# Designing a minibinder against a Streptomyces response regulator

The target is a response regulator from Streptomyces: MTAPLVPPAVPGGPLRVLICDDNTMLRTALGDVIEAQPDLVLAGSAADAAEAIRLATVERPHVVVLDVRFPGGGPYTAEQILRAVPGARVLAFSAYGDQGPRSEMAAVGVAGYLVKGITNAQLLAEVRALGAQAFRAT

The starting design is a 75-residue minibinder: MRSREEREREEVRMYAYAARRLAEGERPDPEDLAFYIRLLRRMRERFRDDPRMARELEELIRLLEARLRRERAAA

Backbone model:
Amino acid sequence: MTAPLVPPAVPGGPLRVLICDDNTMLRTALGDVIEAQPDLVLAGSAADAAEAIRLATVERPHVVVLDVRFPGGGPYTAEQILRAVPGARVLAFSAYGDQGPRSEMAAVGVAGYLVKGITNAQLLAEVRALGAQAFRAT
Amino acid sequence: MRSREEREREEVRMYAYAARRLAEGERPDPEDLAFYIRLLRRMRERFRDDPRMARELEELIRLLEARLRRERAAA
Repeated sequence: MTAPLVPPAVPGGPLRVLICDDNTMLRTALGDVIEAQPDLVLAGSAADAAEAIRLATVERPHVVVLDVRFPGGGPYTAEQILRAVPGARVLAFSAYGDQGPRSEMAAVGVAGYLVKGITNAQLLAEVRALGAQAFRAT
Repeated sequence: MRSREEREREEVRMYAYAARRLAEGERPDPEDLAFYIRLLRRMRERFRDDPRMARELEELIRLLEARLRRERAAA
């Protein structure tokens, strides 16, 4: 099987998305959603903080969708990603019962916060909005 | 103490609830219905050793599949 090589991001190219969640069922399903969008590409997926930080550093995604209760620490992972790749935008993606840590994620520079169980349209709209801001001076 | 499995079970319950609300709602997006069907099938497979949960997920998948068929027929 051959797939076309997706070139490095250029102006007007697809938004590169990294998914970080230790739930393999969800990680796989979200990856499929991203790949179905012609304007998005899955830059990678990670199950723990070390893998997430490594992939973000190498792949330089526009948007990182990050589970708040991620192994190794959601806030820690977000902070390390943003230190390594300041142009990236992190979107926190929280289970329903985890809504309390919004301020902690905001304090480390997370750009958005969504609750798991929302529609894919809502998730994709936020990914696109944050992706439009990635790697821009303000 | 929450293990990986306990966290997975919490997410299954949360997504099952969200999927049911979507299926019972007004004019759900067919692509959202399809996403939940695929996700719940993965969850059913993951928890095949839990017959009660697997049965509940199967019933919900059937509800979503029926709703998706209705939405596609109406499109």

Nothing here is measured: all structures and effects on binding come from a structure prediction model.

## The binder's first and second helices

The binder's Met14 rests against target Ala95 and Lys116, and its Tyr15 against target Leu26, Lys116 and Gly117. Do p.Met14Gln and p.Tyr15Lys leave it binding better or worse than the starting design?

Far worse, by prediction, and the model cannot place the variant reliably. Both replacements add polarity to a largely nonpolar contact, and Lys15 might also repel target Lys116. The starting design remains the running best until a variant beats it.

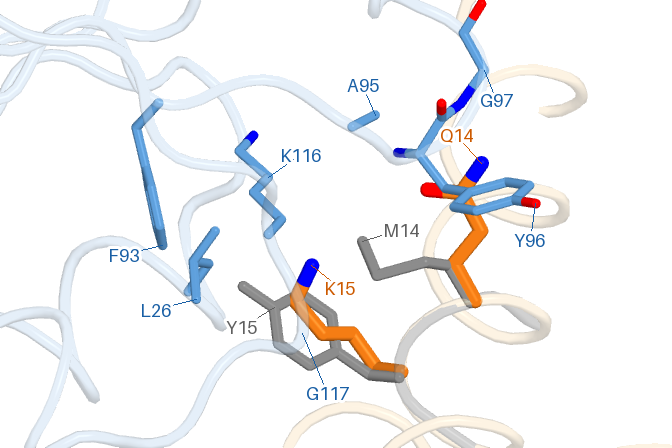
The p.Met14Gln and p.Tyr15Lys variant laid onto the earlier pose near target Leu26, Ala95, Lys116 and Gly117, with old side chains gray, new ones orange and target residues blue. The close-ups each come from a single predicted structure, whose polar contacts are dashed; the description keeps to bonds found in a majority of the models.

Binder Phe35 sits among target Ala29, Leu30, Val33 and Asn120. How does p.Phe35Thr, with p.Tyr15Phe beside target Leu26, Lys116 and Gly117, alter recognition?

Predicted recognition worsens greatly, and no dependable binding mode emerges. Threonine is probably too small and polar for the hydrophobic patch under Phe35, though the loss of Tyr15's hydroxyl may also count.

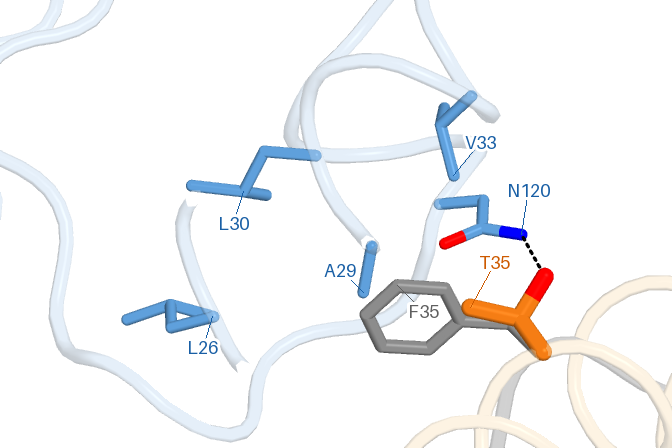
The p.Phe35Thr replacement with target Leu26, Ala29, Leu30, Val33 and Asn120.

Binder Met43 touches target Met25, while Met14 covers target Ala95 and Lys116. Does the variant with p.Met14Glu and p.Met43Glu bind more tightly than the running best?

No; modelled binding is much weaker, and the binder's position is uncertain. Glu14 could in principle pair with Lys116, but burying carboxylates against nonpolar surfaces probably costs more than that would return.

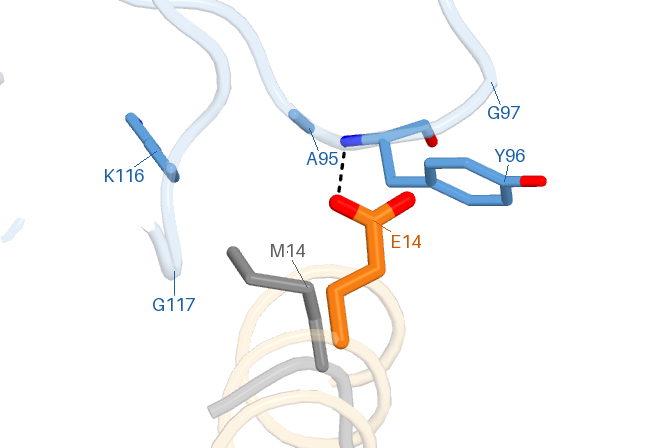
The p.Met14Glu replacement with target Ala95, Tyr96 and Lys116.

## Polar contacts around the edge

Binder Arg4 hydrogen-bonds to the backbone of target Asp22 and lies near the like-charged target Arg27; binder Tyr36 bonds to the backbone of target Gly117. What verdict do p.Arg4His and p.Tyr36Thr earn?

Unfavourable; computed binding goes down, with no trustworthy placement. The shorter side chains may be unable to reach those backbone partners.

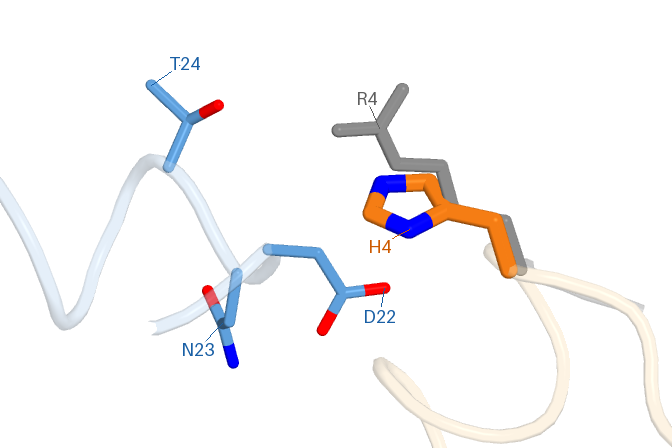
The p.Arg4His replacement with target Asp22, Asn23 and Thr24.

Binder Asp32 touches target Thr119 and hydrogen-bonds to the backbone of target Asn120, whereas binder Arg38 has no steady partner. Do p.Asp32Asn and p.Arg38Tyr improve or worsen binding?

They are predicted to worsen it, leaving the complex ill-defined. Asparagine accepts a backbone hydrogen bond less strongly than aspartate, which may matter here, although the tyrosine could also be responsible.

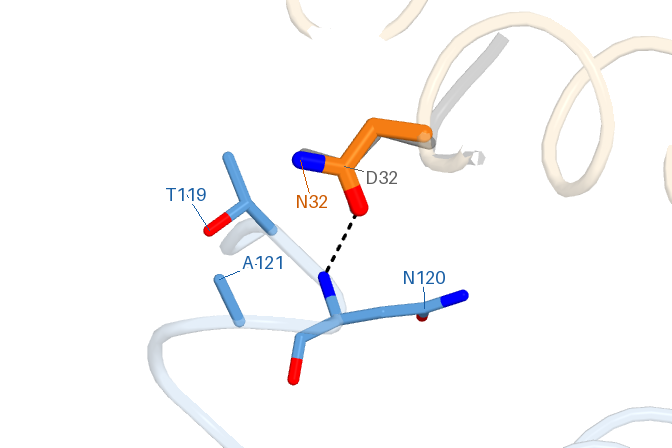
The p.Asp32Asn replacement with target Thr119, Asn120 and Ala121.

## The target's nonpolar helix and nearby loops

Binder Phe35 covers the target patch around Leu30 and Val33, while Glu71, in the binder's third helix, makes no lasting contact. Is binding better or worse with p.Phe35Leu and p.Glu71Leu?

Much worse in the model, which settles on no clear arrangement. Leucine keeps position 35 hydrophobic, so the patch may need the breadth of a ring. An effect of Leu71 on the binder itself cannot be excluded.

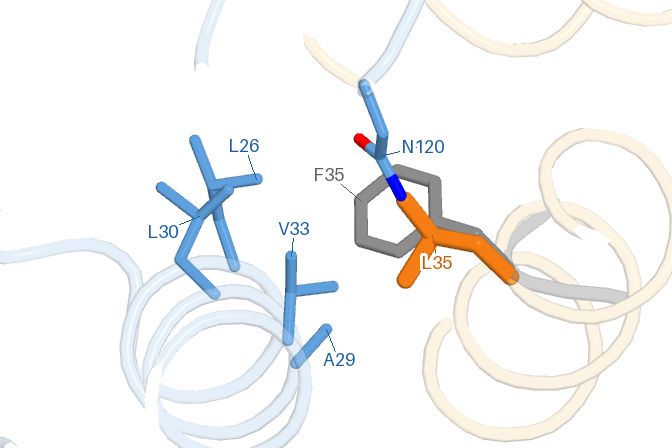
The p.Phe35Leu variant laid onto the earlier pose near target Ala29, Leu30, Val33 and Asn120.

Binder Ala18 lies against target Gly117, and binder Leu39 against target Met25 and Leu26. How do p.Ala18Gln and p.Leu39Ile alter recognition?

Recognition is expected to worsen, and the variant docks without certainty. Glutamine may crowd the close approach to glycine, while isoleucine, branching nearer the backbone, may fit leucine's space poorly.

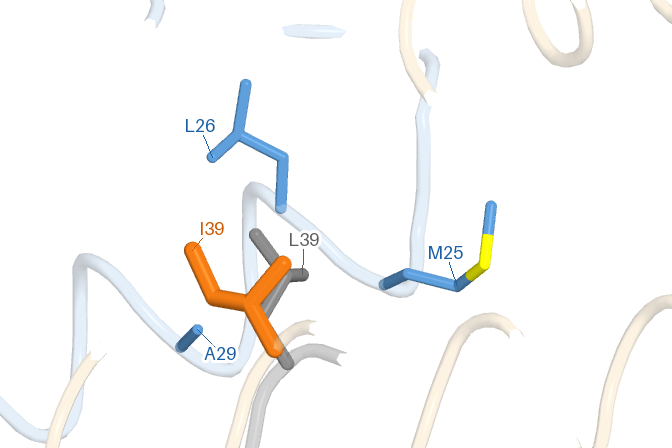
The p.Leu39Ile replacement with target Met25, Leu26 and Ala29.

Binder Arg7 forms a salt bridge with target Asp22. Does p.Arg7Asn, with p.Ala18Leu opposite target Gly117, give tighter binding?

No; predicted binding is weaker, with no reliable pose. Asparagine cannot supply the charge pair, and leucine, like glutamine, may be too large at position 18.

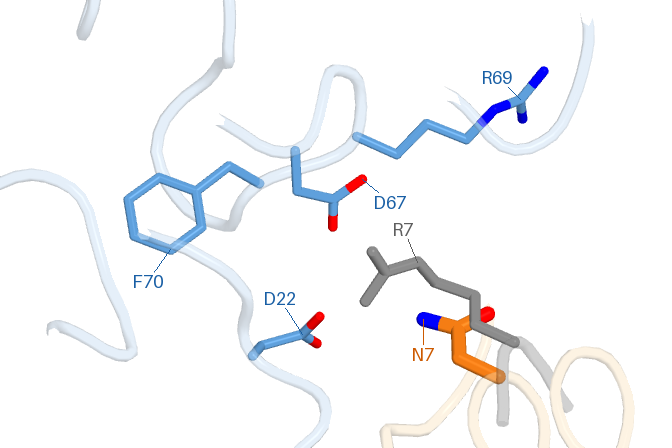
The p.Arg7Asn replacement with target Asp22, Asp67 and Arg69.

Binder Arg42 lies across target Met25 and Thr28 and forms a salt bridge with the target's Asp32; binder Leu22 has no steady contact. What is the verdict on p.Leu22Gln and p.Arg42Leu?

Strongly favourable; predicted binding goes up, and this variant becomes the running best, carrying both replacements forward. Leu42 keeps the Met25 and Thr28 contacts without the salt bridge, and Gln22 just grazes target Thr119. Binder Leu39 now also reaches target Ala29, and binder Arg4 is no longer close to target Arg27. A compact nonpolar side chain may seat the second helix better, but neither replacement is tested alone.

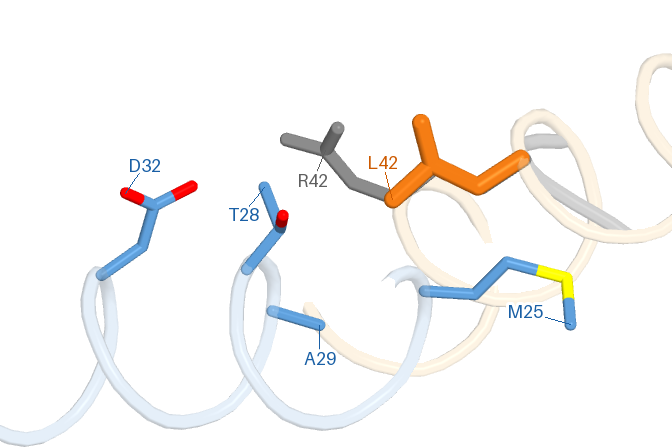
The p.Arg42Leu replacement with target Met25, Thr28, Ala29 and Asp32.

## Charged partners and backbone contacts

Binder Glu11 rests on target Lys116, forms a salt bridge with it and hydrogen-bonds to target Asn23, despite nearby target Asp21 and Asp67. Binder Tyr36 bonds to the target's Gly117 backbone. Do p.Glu11Asp and p.Tyr36Trp improve or worsen binding?

They worsen it sharply in the prediction. Asp11 keeps the salt bridge and hydrogen bond and sits farther from Asp67, but no longer lies along Lys116. Trp36 touches Gly117 without bonding to it. Shorter reach at 11 or extra bulk at 36 could explain the drop.

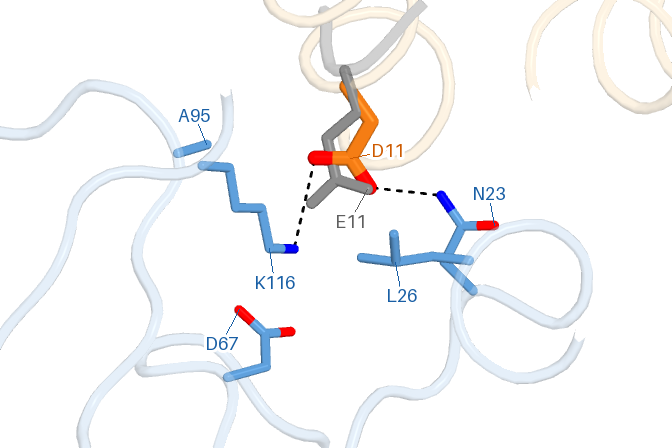
The p.Glu11Asp replacement with target Asn23, Asp67 and Lys116.

Binder Arg7 pairs with target Asp22, and binder Leu39 meets target Met25, Leu26 and Ala29. Do p.Arg7Met and p.Leu39Met leave binding better or worse than the running best?

Far worse, as modelled, and the binder finds no convincing position. Met7 removes the charge pair, as asparagine does, and flexible Met39 may fill leucine's place less snugly.

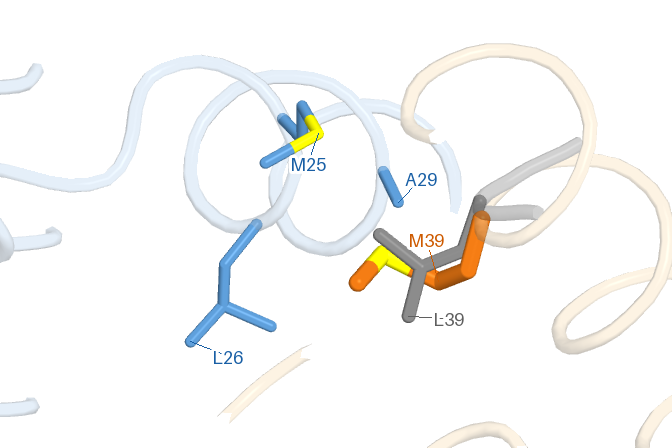
The p.Leu39Met replacement with target Met25, Leu26 and Ala29.

In the running best, binder Arg4 forms a salt bridge with target Asp22, and binder Asp32 still meets target Thr119 and the Asn120 backbone. How do p.Arg4Asn and p.Asp32Trp alter recognition?

Computed recognition deteriorates greatly, with no well-defined complex. Both charges disappear, and tryptophan probably crowds a site suited to a small hydrogen-bond acceptor.

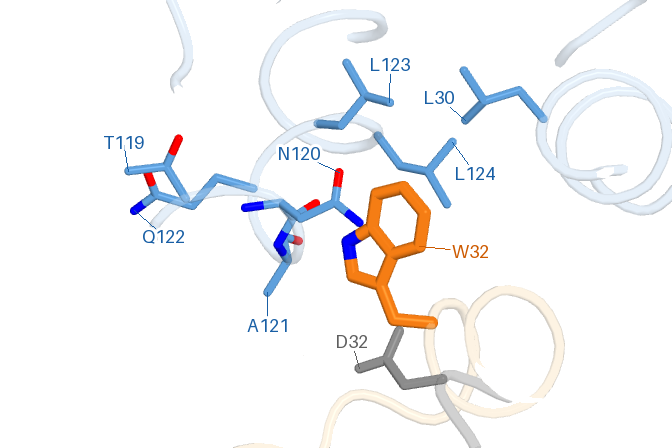
The p.Asp32Trp replacement with target Thr119, Asn120 and Ala121.

## Side chains around target Met25, Gly117 and Ala95

Binder Arg2 sits near the like-charged target Arg69, and binder Leu42 touches target Met25 and Thr28. Does the variant with p.Arg2Gln and p.Leu42Ile bind more tightly?

No; binding is predicted to be far weaker. Gln2 has no steady target contact, and Ile42 keeps Met25 but loses Thr28. Since removing a repulsion should help, isoleucine's shape is the likelier cause, though this is unproven.

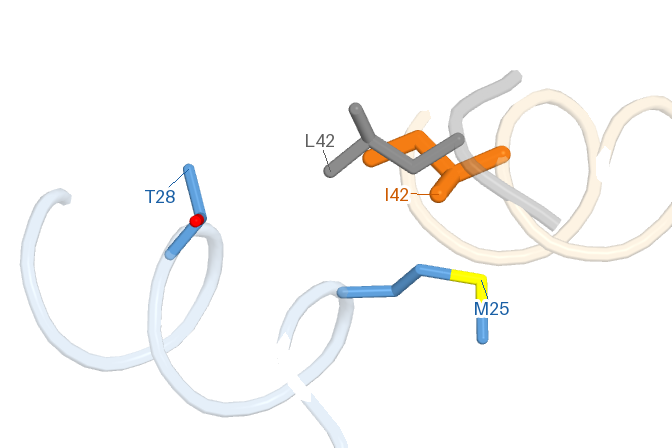
The p.Leu42Ile replacement with target Met25 and Thr28.

Binder Glu8 leans on target Met25, and binder Met14 on target Ala95 and Lys116. What verdict suits p.Glu8Ser and p.Met14Asn?

Strongly unfavourable; expected binding falls. Ser8 loses Met25, and Asn14 only brushes Ala95. Binder Glu11 gains contact with target Asn23 and moves away from target Asp67, but that apparently cannot offset the surface these shorter, polar side chains leave uncovered.

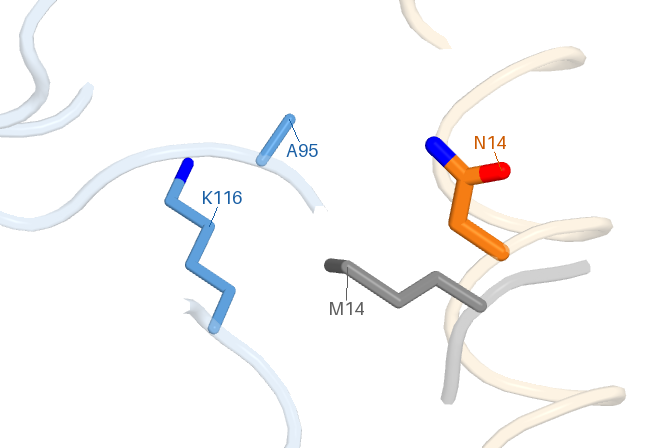
The p.Met14Asn replacement with target Ala95 and Lys116.

Binder Phe35 spans target Ala29, Leu30, Val33 and Asn120, while Tyr36 bonds to the target's Gly117 backbone. Do p.Phe35Val and p.Tyr36Glu improve or worsen binding?

They worsen predicted binding greatly, and the placement becomes unreliable. Valine, like threonine and leucine, probably underfills the patch, and a charged glutamate seems a poor substitute for the tyrosine ring.

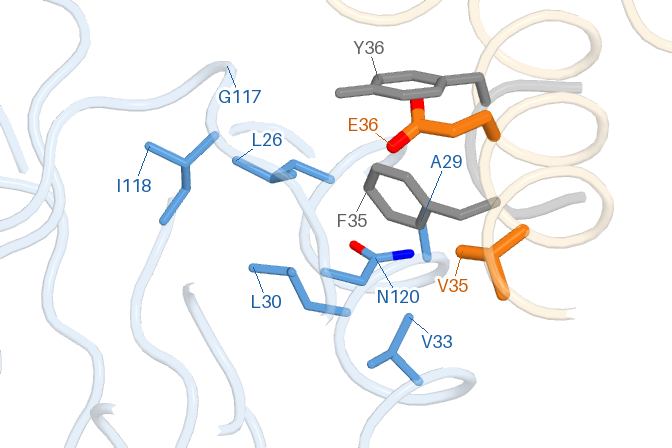
The p.Phe35Val and p.Tyr36Glu replacements with target Ala29, Leu30, Val33, Gly117 and Asn120.

Binder Met14 contacts target Ala95 and Lys116, whereas Pro30, in the binder's second helix, has no steady partner. Is binding better or worse with p.Met14Ile and p.Pro30Ile?

Far better, by prediction, and both replacements enter the running best. Ile14 keeps methionine's partners, and Ile30 makes no steady target contact. Binder Arg2 is no longer near target Arg69, and Tyr36 loses its hydrogen bond to Gly117, so that bond appears dispensable. The contacts do not explain so large a gain; a firmer nonpolar fit at 14 or an adjustment of the second helix might.

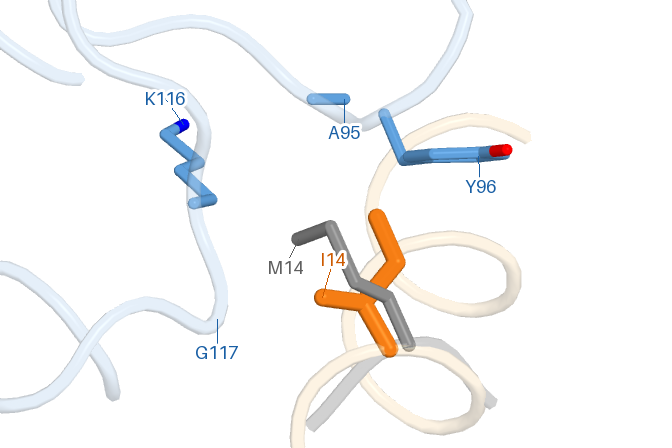
The p.Met14Ile replacement with target Ala95, Tyr96, Lys116 and Gly117.

## What the target wants from a binder

The best design overall combines p.Met14Ile, p.Leu22Gln, p.Pro30Ile and p.Arg42Leu. It is predicted to bind far better than the start, with a confidently modelled interface.

Its sequence is: MRSREEREREEVRIYAYAARRQAEGERPDIEDLAFYIRLLRLMRERFRDDPRMARELEELIRLLEARLRRERAAA

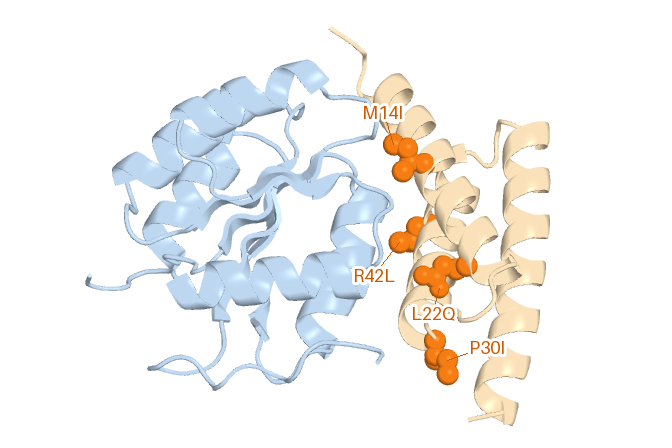
The whole final complex, with the target pale blue, the binder pale orange and the side chains that differ from the start as orange spheres.

Because every variant carries paired replacements, each positional preference is an inference. The predictions favour nonpolar cover of the target helix from Met25 to Val33: phenylalanine at binder position 35 and leucines at 39 and 42, with Glu8, Met43 and Arg46 also surrounding target Met25. Against target Ala95, Lys116 and Gly117, they favour a hydrophobic side chain such as isoleucine at 14, tyrosine at 15 and a small alanine at 18.

Around this core, the predictions favour binder Arg4 and Arg7 facing target Asp22, Glu11 reaching target Asn23 and Lys116, and binder Asp32 bonding to target Asn120. In the final model, binder Arg38 also touches target Ala29 and pairs with the target's Asp32. Tyrosine remains the best-supported choice at 36, even without its hydrogen bond.

They disfavour polar residues at binder position 14, charge at 43, smaller side chains at 35, bulk at 18, and loss of the charges at 4, 7 and 32. Shape seems to matter alongside hydrophobicity, since variants with isoleucine at 39 or 42, or methionine at 39, are all predicted to bind less well.